# Shaping a Nanobody Interface with a Bacterial CRM Domain Protein

Target, a bacterial CRM domain-containing protein: MSTVLKGYQRDYLTRNAHQLQPIVMVGRNGLSPEVIKAVDDALEQHELIKVKFQDFKDEKKDLAFQITQKIEATLVRIIGNIAIFYRYQPDPKERVLHLPK

Starting binder, a nanobody (VHH) of 119 residues: QVQLQESGGGLVQPGGSLRLSCAASGFTLDFGYMSWVRQAPGEGREWVSSIRWSDGRTYYADSVKGRFTIARDNVKNTLYLLMDSLKSDDTAVYYCARGPVNEDMVSSWGQGTQVTVSS

The two are predicted to dock like this:
């Protein structure tokens, strides 16, 4: 299950991702268990992250979709070979991003 | 297909305890969150607690912190909510759900289990 984003929420997240650097790289081994764990850990720490596809560039949309399904993340956008992911922090006290309503 | 089945609700006196269970089937629980949400009569849904499946990190609403414990059993794909020191304000239908749910989530909910706290 993933969050369904309204257009202005997607724009908000895209703007907040502008200065971020990719912190997870997907190379020749694709979505190994180690890569999936790295994405899950990164989203626990940052709510909004960039993932760079160094290989499988023609398959990046399928791989990004698989990430959303495996770790219940939301795909915000794909820009070039970089996918932006968001995961809602359930605890309001720890939440950093506040989606506009 | 994803299925969630809550159980363990009932009628209890203030100060009592209950353990809710949520059996999950149709998917593998490896990553992400499972959550408990409750809905009292005439109220909106209120997030109660979440657990990150991979490492067991837990989160609680202020209204239940210190009284409720969320737990998981990876072998049985089962989520639990251990409720202690129950108050009348805890009366609600309790739902388990996949993900770190909020009011805007498209969700797979179970049928819910009724918890009633009354004298």
């Amino acid at each position: 299950m993933s969050t369904v984003l309204k257009g202005y929420q997607r724009d908000y997240l895209t703007r907040n991702a502008h200065q971020l650097q990719p912190i997870v790289m997907v190379g020749r081994n694709g979505l190994s268990p180690e890569v999936i764990k790295a994405v899950d850990d990164a989203l626990e720490q940052h709510e909004l992250i960039k993932v760079k596809f160094q290989d499988f560039k023609d398959e990046k949309k399928d791989l990004a979709f698989q990430i959303t399904q495996k770790i219940e993340a939301t795909l915000v956008r794909i820009i070039g070979n970089i996918a932006i992911f968001y995961r809602y922090q359930p605890d309001p006290k720890e939440r950093v991003l506040h989606l506009p309503k | 297909q994803v299925q969630l089945q809550e159980s363990g609700g009932g009628l209890v006196q203030p100060g009592g305890s209950l353990r809710l269970s949520c059996a999950a089937s149709g998917f593998t629980l490896d990553f992400g969150y499972m959550s408990w949400v409750r809905q009292a009569p005439g109220e909106g849904r209120e997030w109660v607690s979440s657990i990150r499946w991979s490492d067991g990190r837990t989160y609680y609403a202020d209204s239940v912190k210190g009284r409720f414990t969320i737990a998981r059993d990876n072998v049985k794909n089962t989520l639990y909510l251990l409720m202690d020191s129950l108050k009348s304000d805890d009366t609600a239908v309790y739902y388990c759900a996949r993900g770190p749910v909020n009011e805007d989530m498209v969700s797979s909910w179970g049928q819910g289990t009724q918890v009633t706290v009354s004298s």

The starting site combined an acidic helical surface with neighboring loops. Binder R52 and R57 formed salt bridges in the region of target D40 and E44, while binder Y33, W47, S50 and Y59 gathered around target P90. Binder F31 lay against target I36, K37, D40 and I71, and CDR3 reached target T3, E72 and Y88. Residues are numbered sequentially along each chain, not by an antibody scheme.

All structures and binding outcomes were computed, and none was measured experimentally. Each trial was built on and compared with the parent sequence, meaning the best design up to that point.

## The target's N-terminus and E72

Trial 1 placed S107E in CDR3, and predicted affinity increased relative to the parent sequence. Serine had only grazed target M1, and glutamate did no more at target S2 and T3. The pose shifted, however: binder F31 left target I36, K37 and D40 for M1 and Q69, and the backbone of binder G32 gained a hydrogen bond to target E72. The benefit may have come from this repositioning, since the glutamate's own contacts did not explain it. S107E was carried forward.

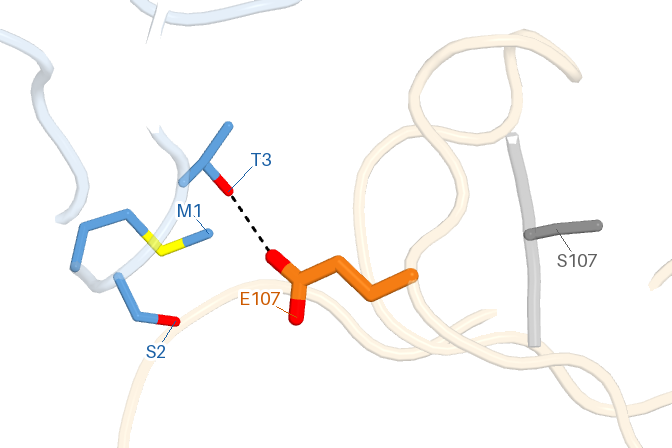
S107E near target M1, S2 and T3, with the old binder laid onto the new pose; the old side chain is gray, the new one orange and target residues blue. The close-ups each come from a single predicted structure, whose polar contacts are dashed; some don't hold up in repeat predictions, and the text doesn't count them.

In trial 2, the G32S, R52K and S54F variant was predicted to lose much of its affinity. In the parent sequence all three positions engaged target E72, G32 and S54 through hydrogen bonds and R52 through a salt bridge. The variant could not be placed reliably, so its contacts were unknown. Crowding around E72 was a plausible cause, but no single mutation could be blamed.

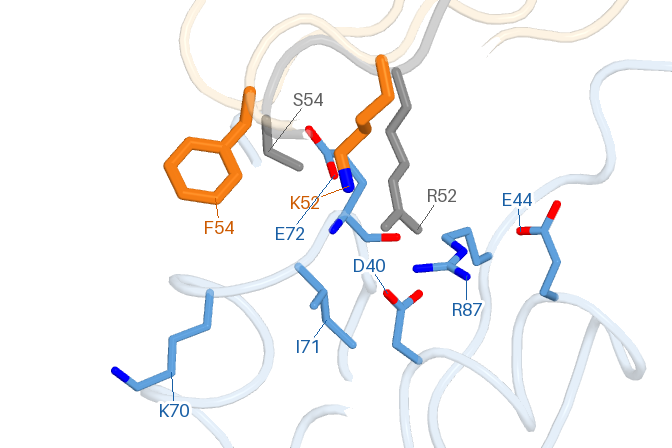
R52K and S54F near target D40, E44, E72 and R87, with the variant laid onto the earlier design's pose.

Once F31L, R52K and P100T were made in trial 3, the modelled interaction was severely undermined. Binder F31 had rested against target M1, Q69, I71 and E72, whereas leucine merely brushed K70 in a shifted pose. Binder K52 paired with target D40 and E44, giving up arginine's bridge to E72. Binder T100 exchanged proline's packing on target Y88 for hydrogen bonds to E72 and the Y88 backbone, apparently too little compensation.

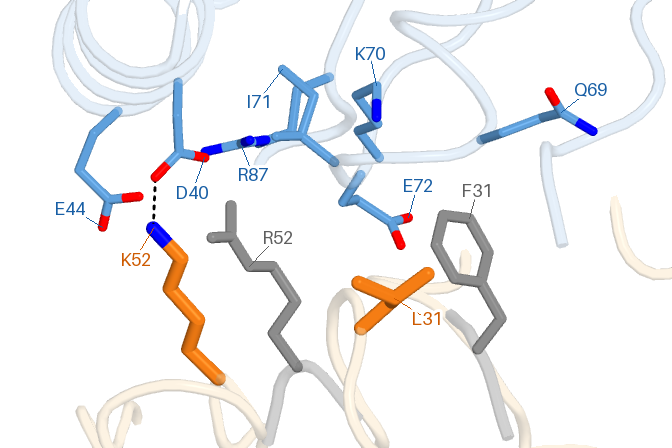
R52K and F31L with target D40, E44, K70, I71 and E72.

Relative to the parent sequence, W53R in trial 4 was expected to bind far worse. This CDR2 tryptophan had made only glancing contact with target E72, and arginine formed a salt bridge there. Yet the pose moved, returning binder F31 to target I36 and D40 and breaking the bond between binder G32 and target E72. An attractive charge pair thus seemed to come at the expense of the arrangement reached in trial 1.

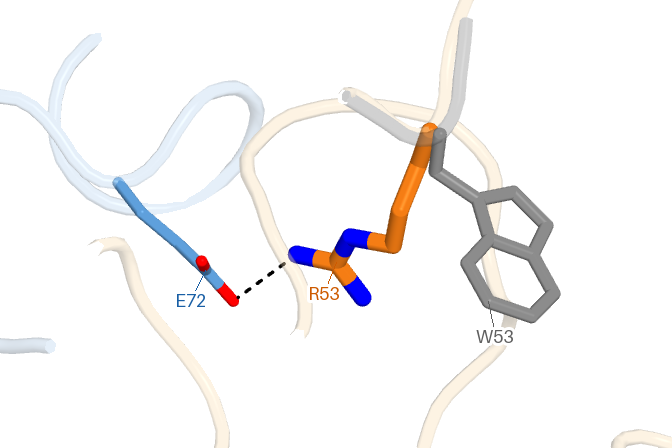
W53R beside target E72, with the old binder laid onto the new pose.

The F31P variant of trial 5 was computed to be a far worse binder than the parent sequence. The broad packing of the CDR1 phenylalanine dwindled to a light touch on target M1, and binder Y33 lost its packing against target E72. Proline has little reach and restricts the backbone, and either property could have contributed.

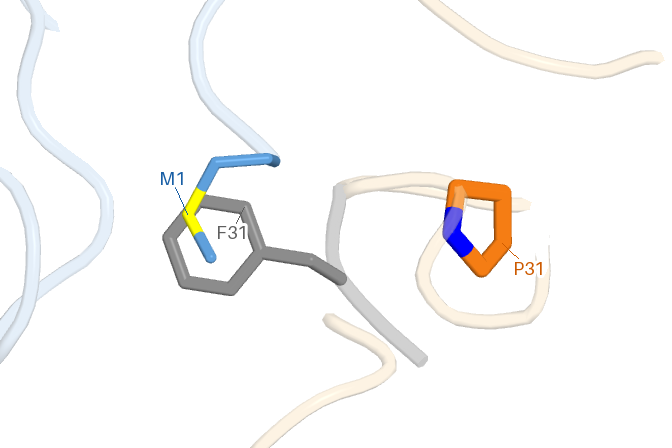
F31P beside target M1, with the old binder laid onto the new pose.

Trial 6 combined F31W, D55N and E107D, and predicted affinity rose. Binder W31 lay against target M1, S2, Q69 and E72 and hydrogen-bonded to the backbone of T68, which a phenylalanine side chain cannot do. In CDR2, D55N removed a negative charge close to target D40. Binder D107 had no lasting target contact, while binder Y33 gained a hydrogen bond to the backbone of target Y88. Both the larger ring and the relief of repulsion were reasonable explanations, though neither was tested alone. All three mutations entered the parent sequence.

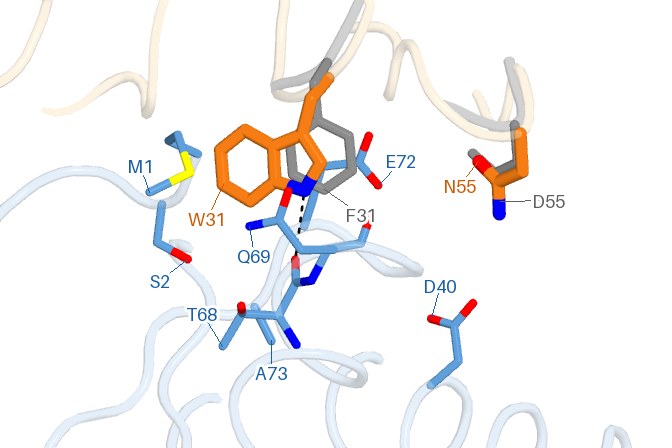
F31W and D55N with target M1, S2, D40, T68, Q69 and E72.

## CDR1 and CDR3 around target Y88

In trial 7, the G32T, Y33R and D104E variant suffered a large predicted loss of affinity. Binder G32 had bonded to target E72, binder Y33 had fitted against target R87 and P90, and binder D104 had formed a salt bridge with target K101. No dependable pose emerged for the variant. A branched residue in place of glycine, or a positive charge near target R87, might have disturbed the fit.

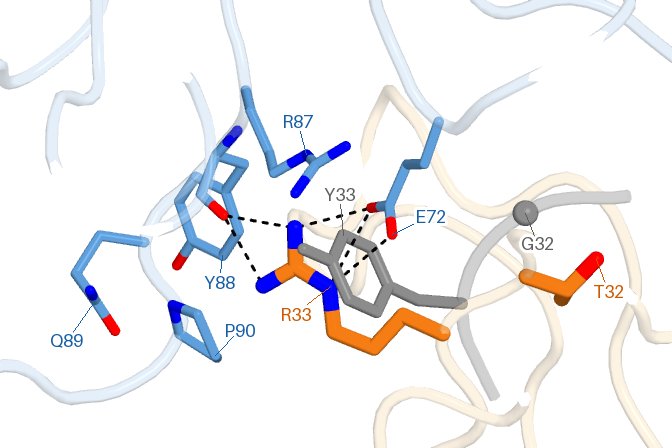
Y33R and G32T with target E72, R87, Y88 and P90.

With W31P, Y33A and V101K made in trial 8, the modelled interaction was weakened. Both CDR1 aromatic side chains gave way to small ones that scarcely reached target M1 and E72, respectively. The pose shifted, and binder R52 lost its salt bridge to target D40. Binder K101 found the backbone of target M1 and packed against T3, where valine had only skimmed Y88, but this apparently could not replace the missing rings.

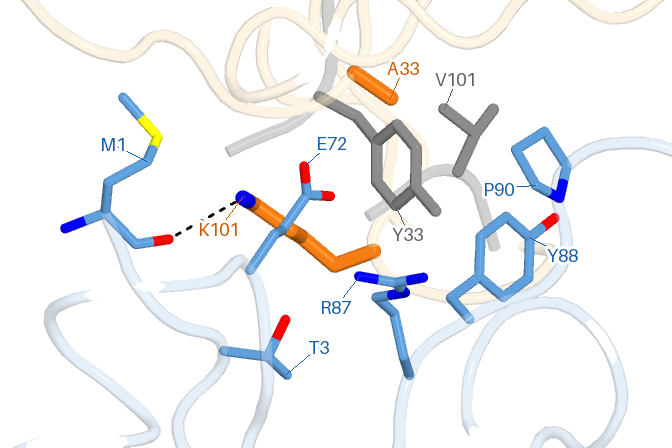
V101K and Y33A with target M1, T3, E72, R87, Y88 and P90.

Compared with the parent sequence, N102P in trial 9 was expected to bind about equally well. The CDR3 asparagine had lightly touched target Y88 and L99, and proline settled against Y88. Proline often packs well on aromatic rings, but the closer contact brought no clear advantage and the mutation was not kept.

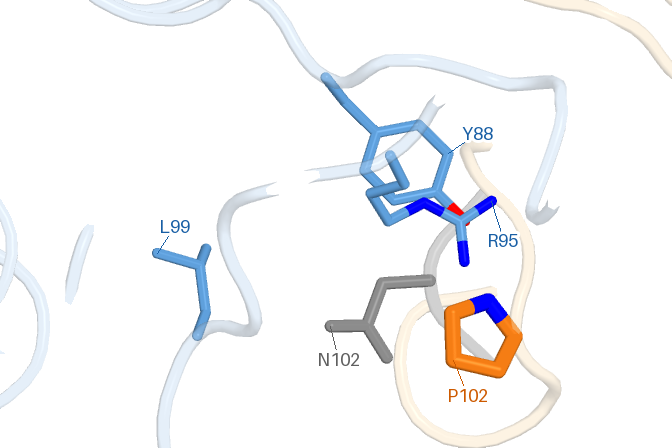
N102P with target Y88, R95 and L99.

The E103G variant of trial 10 was predicted to be about as good a binder as the parent sequence. Neither residue at this CDR3 position held a steady contact with the target, which probably explained the tolerance, although binder R52 did lose its packing on target E72. The parent sequence retained E103.

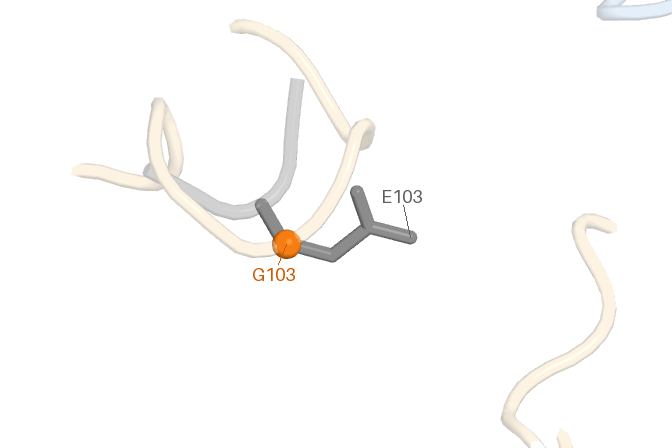
E103G, with no target residue close enough to be drawn.

## The binder's aromatic residues and their neighbors

Trial 11 introduced Y33W, R52K and P100R, and predicted affinity fell sharply. Binder Y33 had engaged target R87, Y88 and P90, binder R52 had bridged target D40, E44 and E72, and binder P100 had rested on target T3 and Y88. The variant yielded no trustworthy pose. Lysine may be a poor substitute for arginine's broad guanidinium group among several carboxylates, but the added bulk at positions 33 and 100 could equally have been responsible.

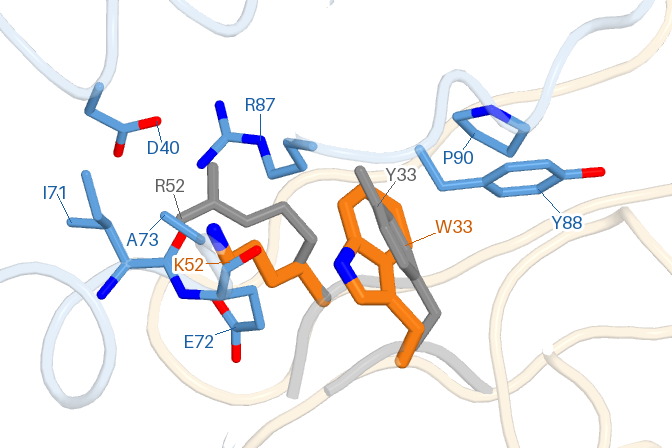
R52K and Y33W near target D40, E72, R87, Y88 and P90, with the variant laid onto the earlier design's pose.

In trial 12, the W31P variant lost predicted affinity. Tryptophan's extensive packing and its hydrogen bond to target T68 were replaced by a backbone-to-backbone bond with target M1, which binder D30 now also contacted. Together with trial 5, this single mutation suggested that a large aromatic ring suited the surface between the target's N-terminus and E72 better than proline did.

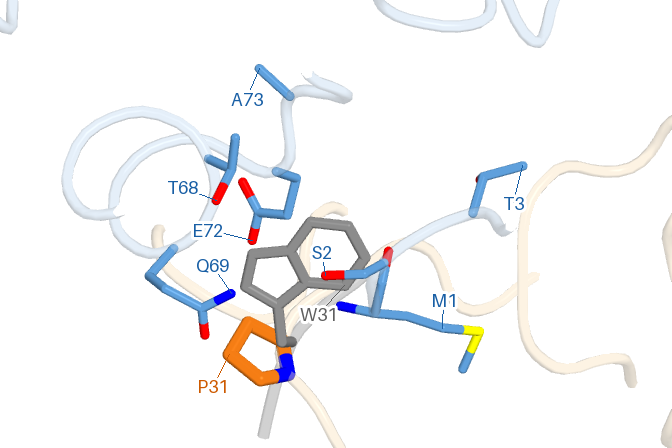
W31P with target M1, S2, T68, Q69 and E72.

Once Y33D, S54H and Y59T were made in trial 13, the computed interaction was undermined. Binder D33 brought a negative charge close to target E72. Binder T59 barely reached target P90 and lacked tyrosine's hydrogen bond to E44. In the shifted pose, binder H54 and W53 made new contacts around target D40, I71 and E72, but binder W31 lost its hold on target T68, Q69 and E72. Charge repulsion and lost aromatic contacts plausibly outweighed the gains.

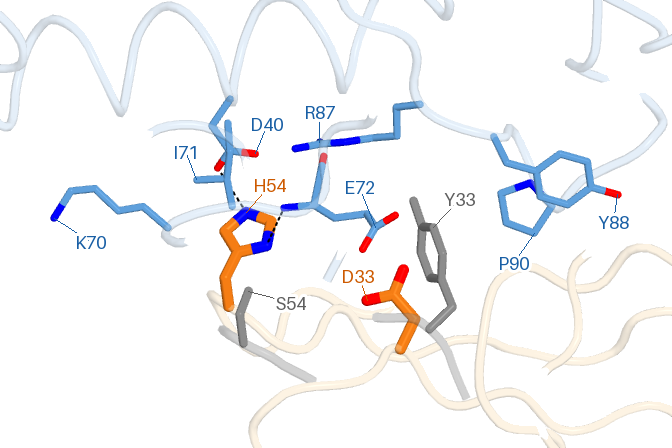
S54H and Y33D with target D40, I71, E72, R87 and P90.

Relative to the parent sequence, Y33R alone in trial 14 was expected to bind far worse. Arginine preserved tyrosine's contact with target P90 and its bond to the Y88 backbone, but it set a positive charge beside target R87, where the neutral ring had packed. Binder W31 and G32 lost their hydrogen bonds to target T68 and E72, and binder S50 came away from P90. Position 33 therefore appeared to support its neighbors as well as making contacts of its own.

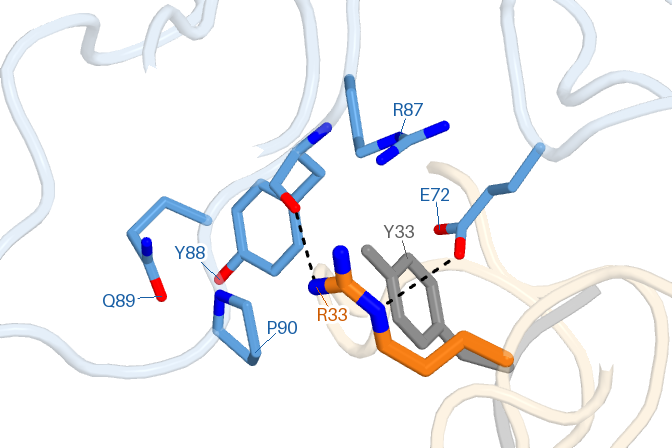
Y33R with target E72, R87, Y88 and P90.

## CDR3 and CDR2 at target Y88 and the acidic patch

The V101A variant of trial 15 was modelled as roughly the equal of the parent sequence. Valine and alanine both made only marginal contact with target Y88, so trimming this CDR3 side chain presumably removed little of value. The mutation was not adopted.

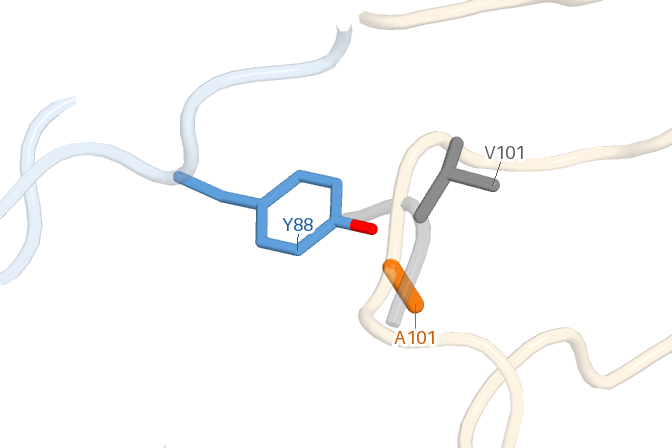
V101A beside target Y88.

Trial 16 placed V101I on the binder, and predicted affinity approximately matched that of the parent sequence. Isoleucine packed against target Y88 and made a backbone hydrogen bond to it, where valine had hardly touched. These added contacts did not translate into a predicted gain, and valine stayed.

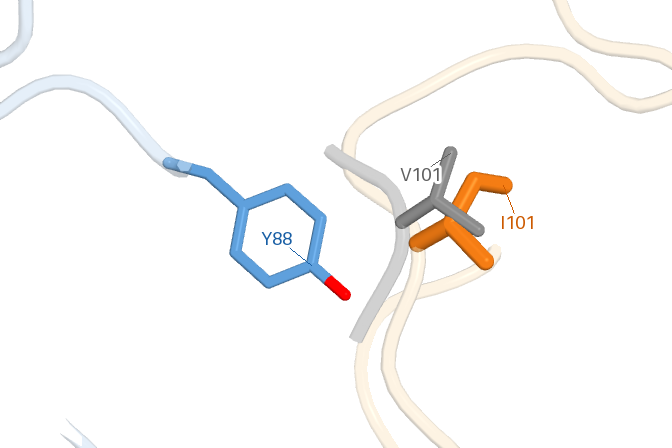
V101I beside target Y88.

In trial 17, the W53G variant gained predicted affinity. The bulky tryptophan had only brushed target E72, whereas glycine hydrogen-bonded to it through the backbone. The gain came despite lost packing between binder W31 and target Q69 and a lost salt bridge between binder D104 and target K101. Read alongside W53R, the result suggested that E72 was better served here by a flexible, closely approaching backbone than by a long side chain, even one of opposite charge. W53G was carried forward.

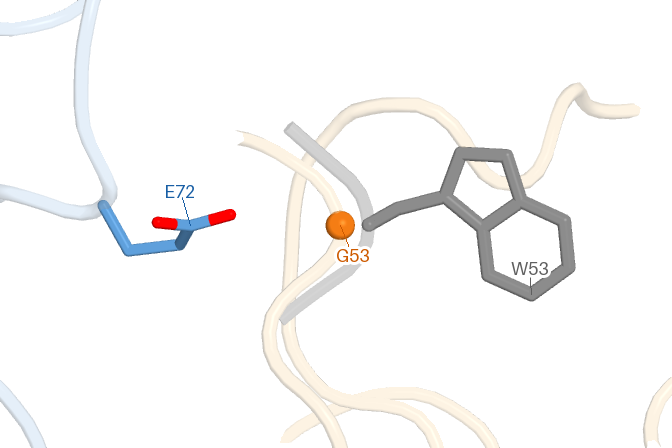
W53G beside target E72.

After Y33R, R52E and R57D were made in trial 18, the modelled interaction was greatly weakened. Binder R52 had paired with target D40, E44 and E72, and binder R57 with E44. Reversing both charges would be expected to repel this acidic patch, but no reliable pose was available to confirm it. Y33R had also been very damaging alone, so the cost of the reversals could not be separated.

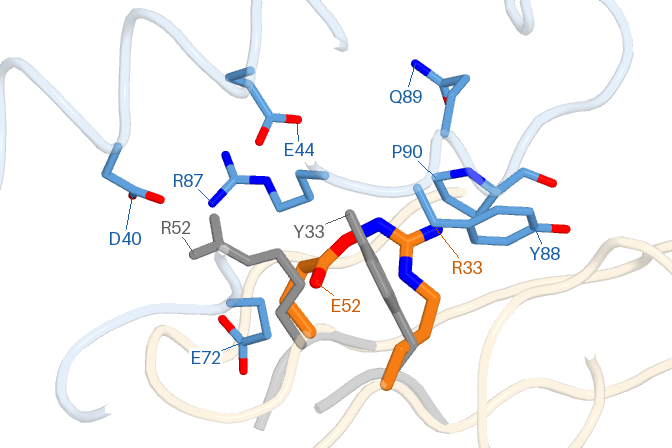
R52E and Y33R near target D40, E44, E72, R87 and P90, with the variant laid onto the earlier design's pose.

Against the parent sequence, V101E in trial 19 was predicted to bind about the same. Binder V101 by then made a backbone hydrogen bond to target Y88, and glutamate instead lay against target T3 and Y88. Like alanine and isoleucine, it seemed to be accommodated without benefit, and it was not kept.

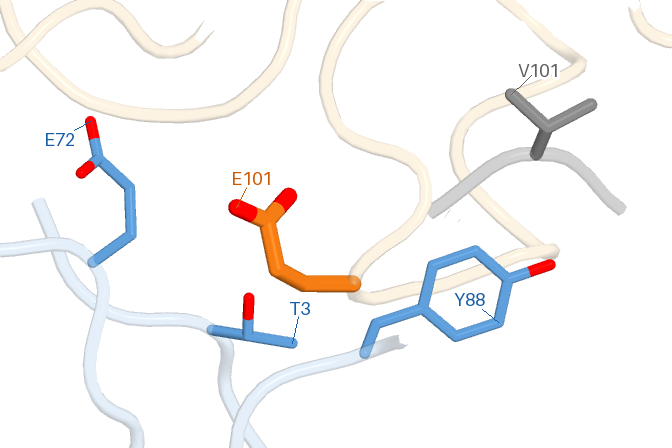
V101E near target T3, E72 and Y88, with the old binder laid onto the new pose.

## The interface as a whole

The best design came from trial 17 and differed from the start by F31W, W53G, D55N and S107D, the last reached by way of glutamate. It was predicted to bind far better than the starting nanobody, and its interface was modelled with confidence.

Final binder: QVQLQESGGGLVQPGGSLRLSCAASGFTLDWGYMSWVRQAPGEGREWVSSIRGSNGRTYYADSVKGRFTIARDNVKNTLYLLMDSLKSDDTAVYYCARGPVNEDMVDSWGQGTQVTVSS

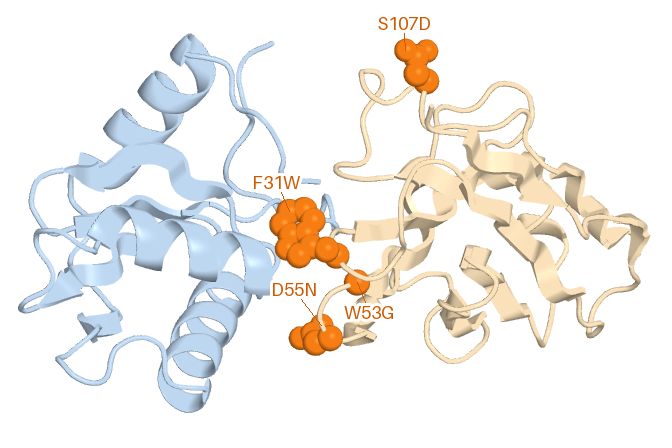
The whole final complex, with the target pale blue, the binder pale orange and the side chains that differ from the start as orange spheres.

The predictions favored a binder that surrounded target E72 with hydrogen bonds from small residues, here G32, G53 and S54. They also favored a large aromatic side chain at binder position 31, against the target's N-terminus and the T68 to E72 segment. At the acidic patch of target D40, E44 and E72, the preferred design offered positive R52 and R57, with neutral hydrogen-bonding partners in N55 and Y59. Around target P90 it kept binder Y33, W47, S50 and Y59, although W47 and S50 were never varied.

The clearest things to avoid, on the evidence of single mutations, were proline at binder position 31 and arginine at 33 or 53. Replacing binder G32, R52, S54, R57, Y59 or P100 was also disfavored, but was tried only in combinations. Binder positions 101 to 103 tolerated the single mutations tried without improving. Overall, the predictions favored aromatic packing on either side of a compact, hydrogen-bonded grip on target E72, with positive or neutral side chains facing the acidic helix.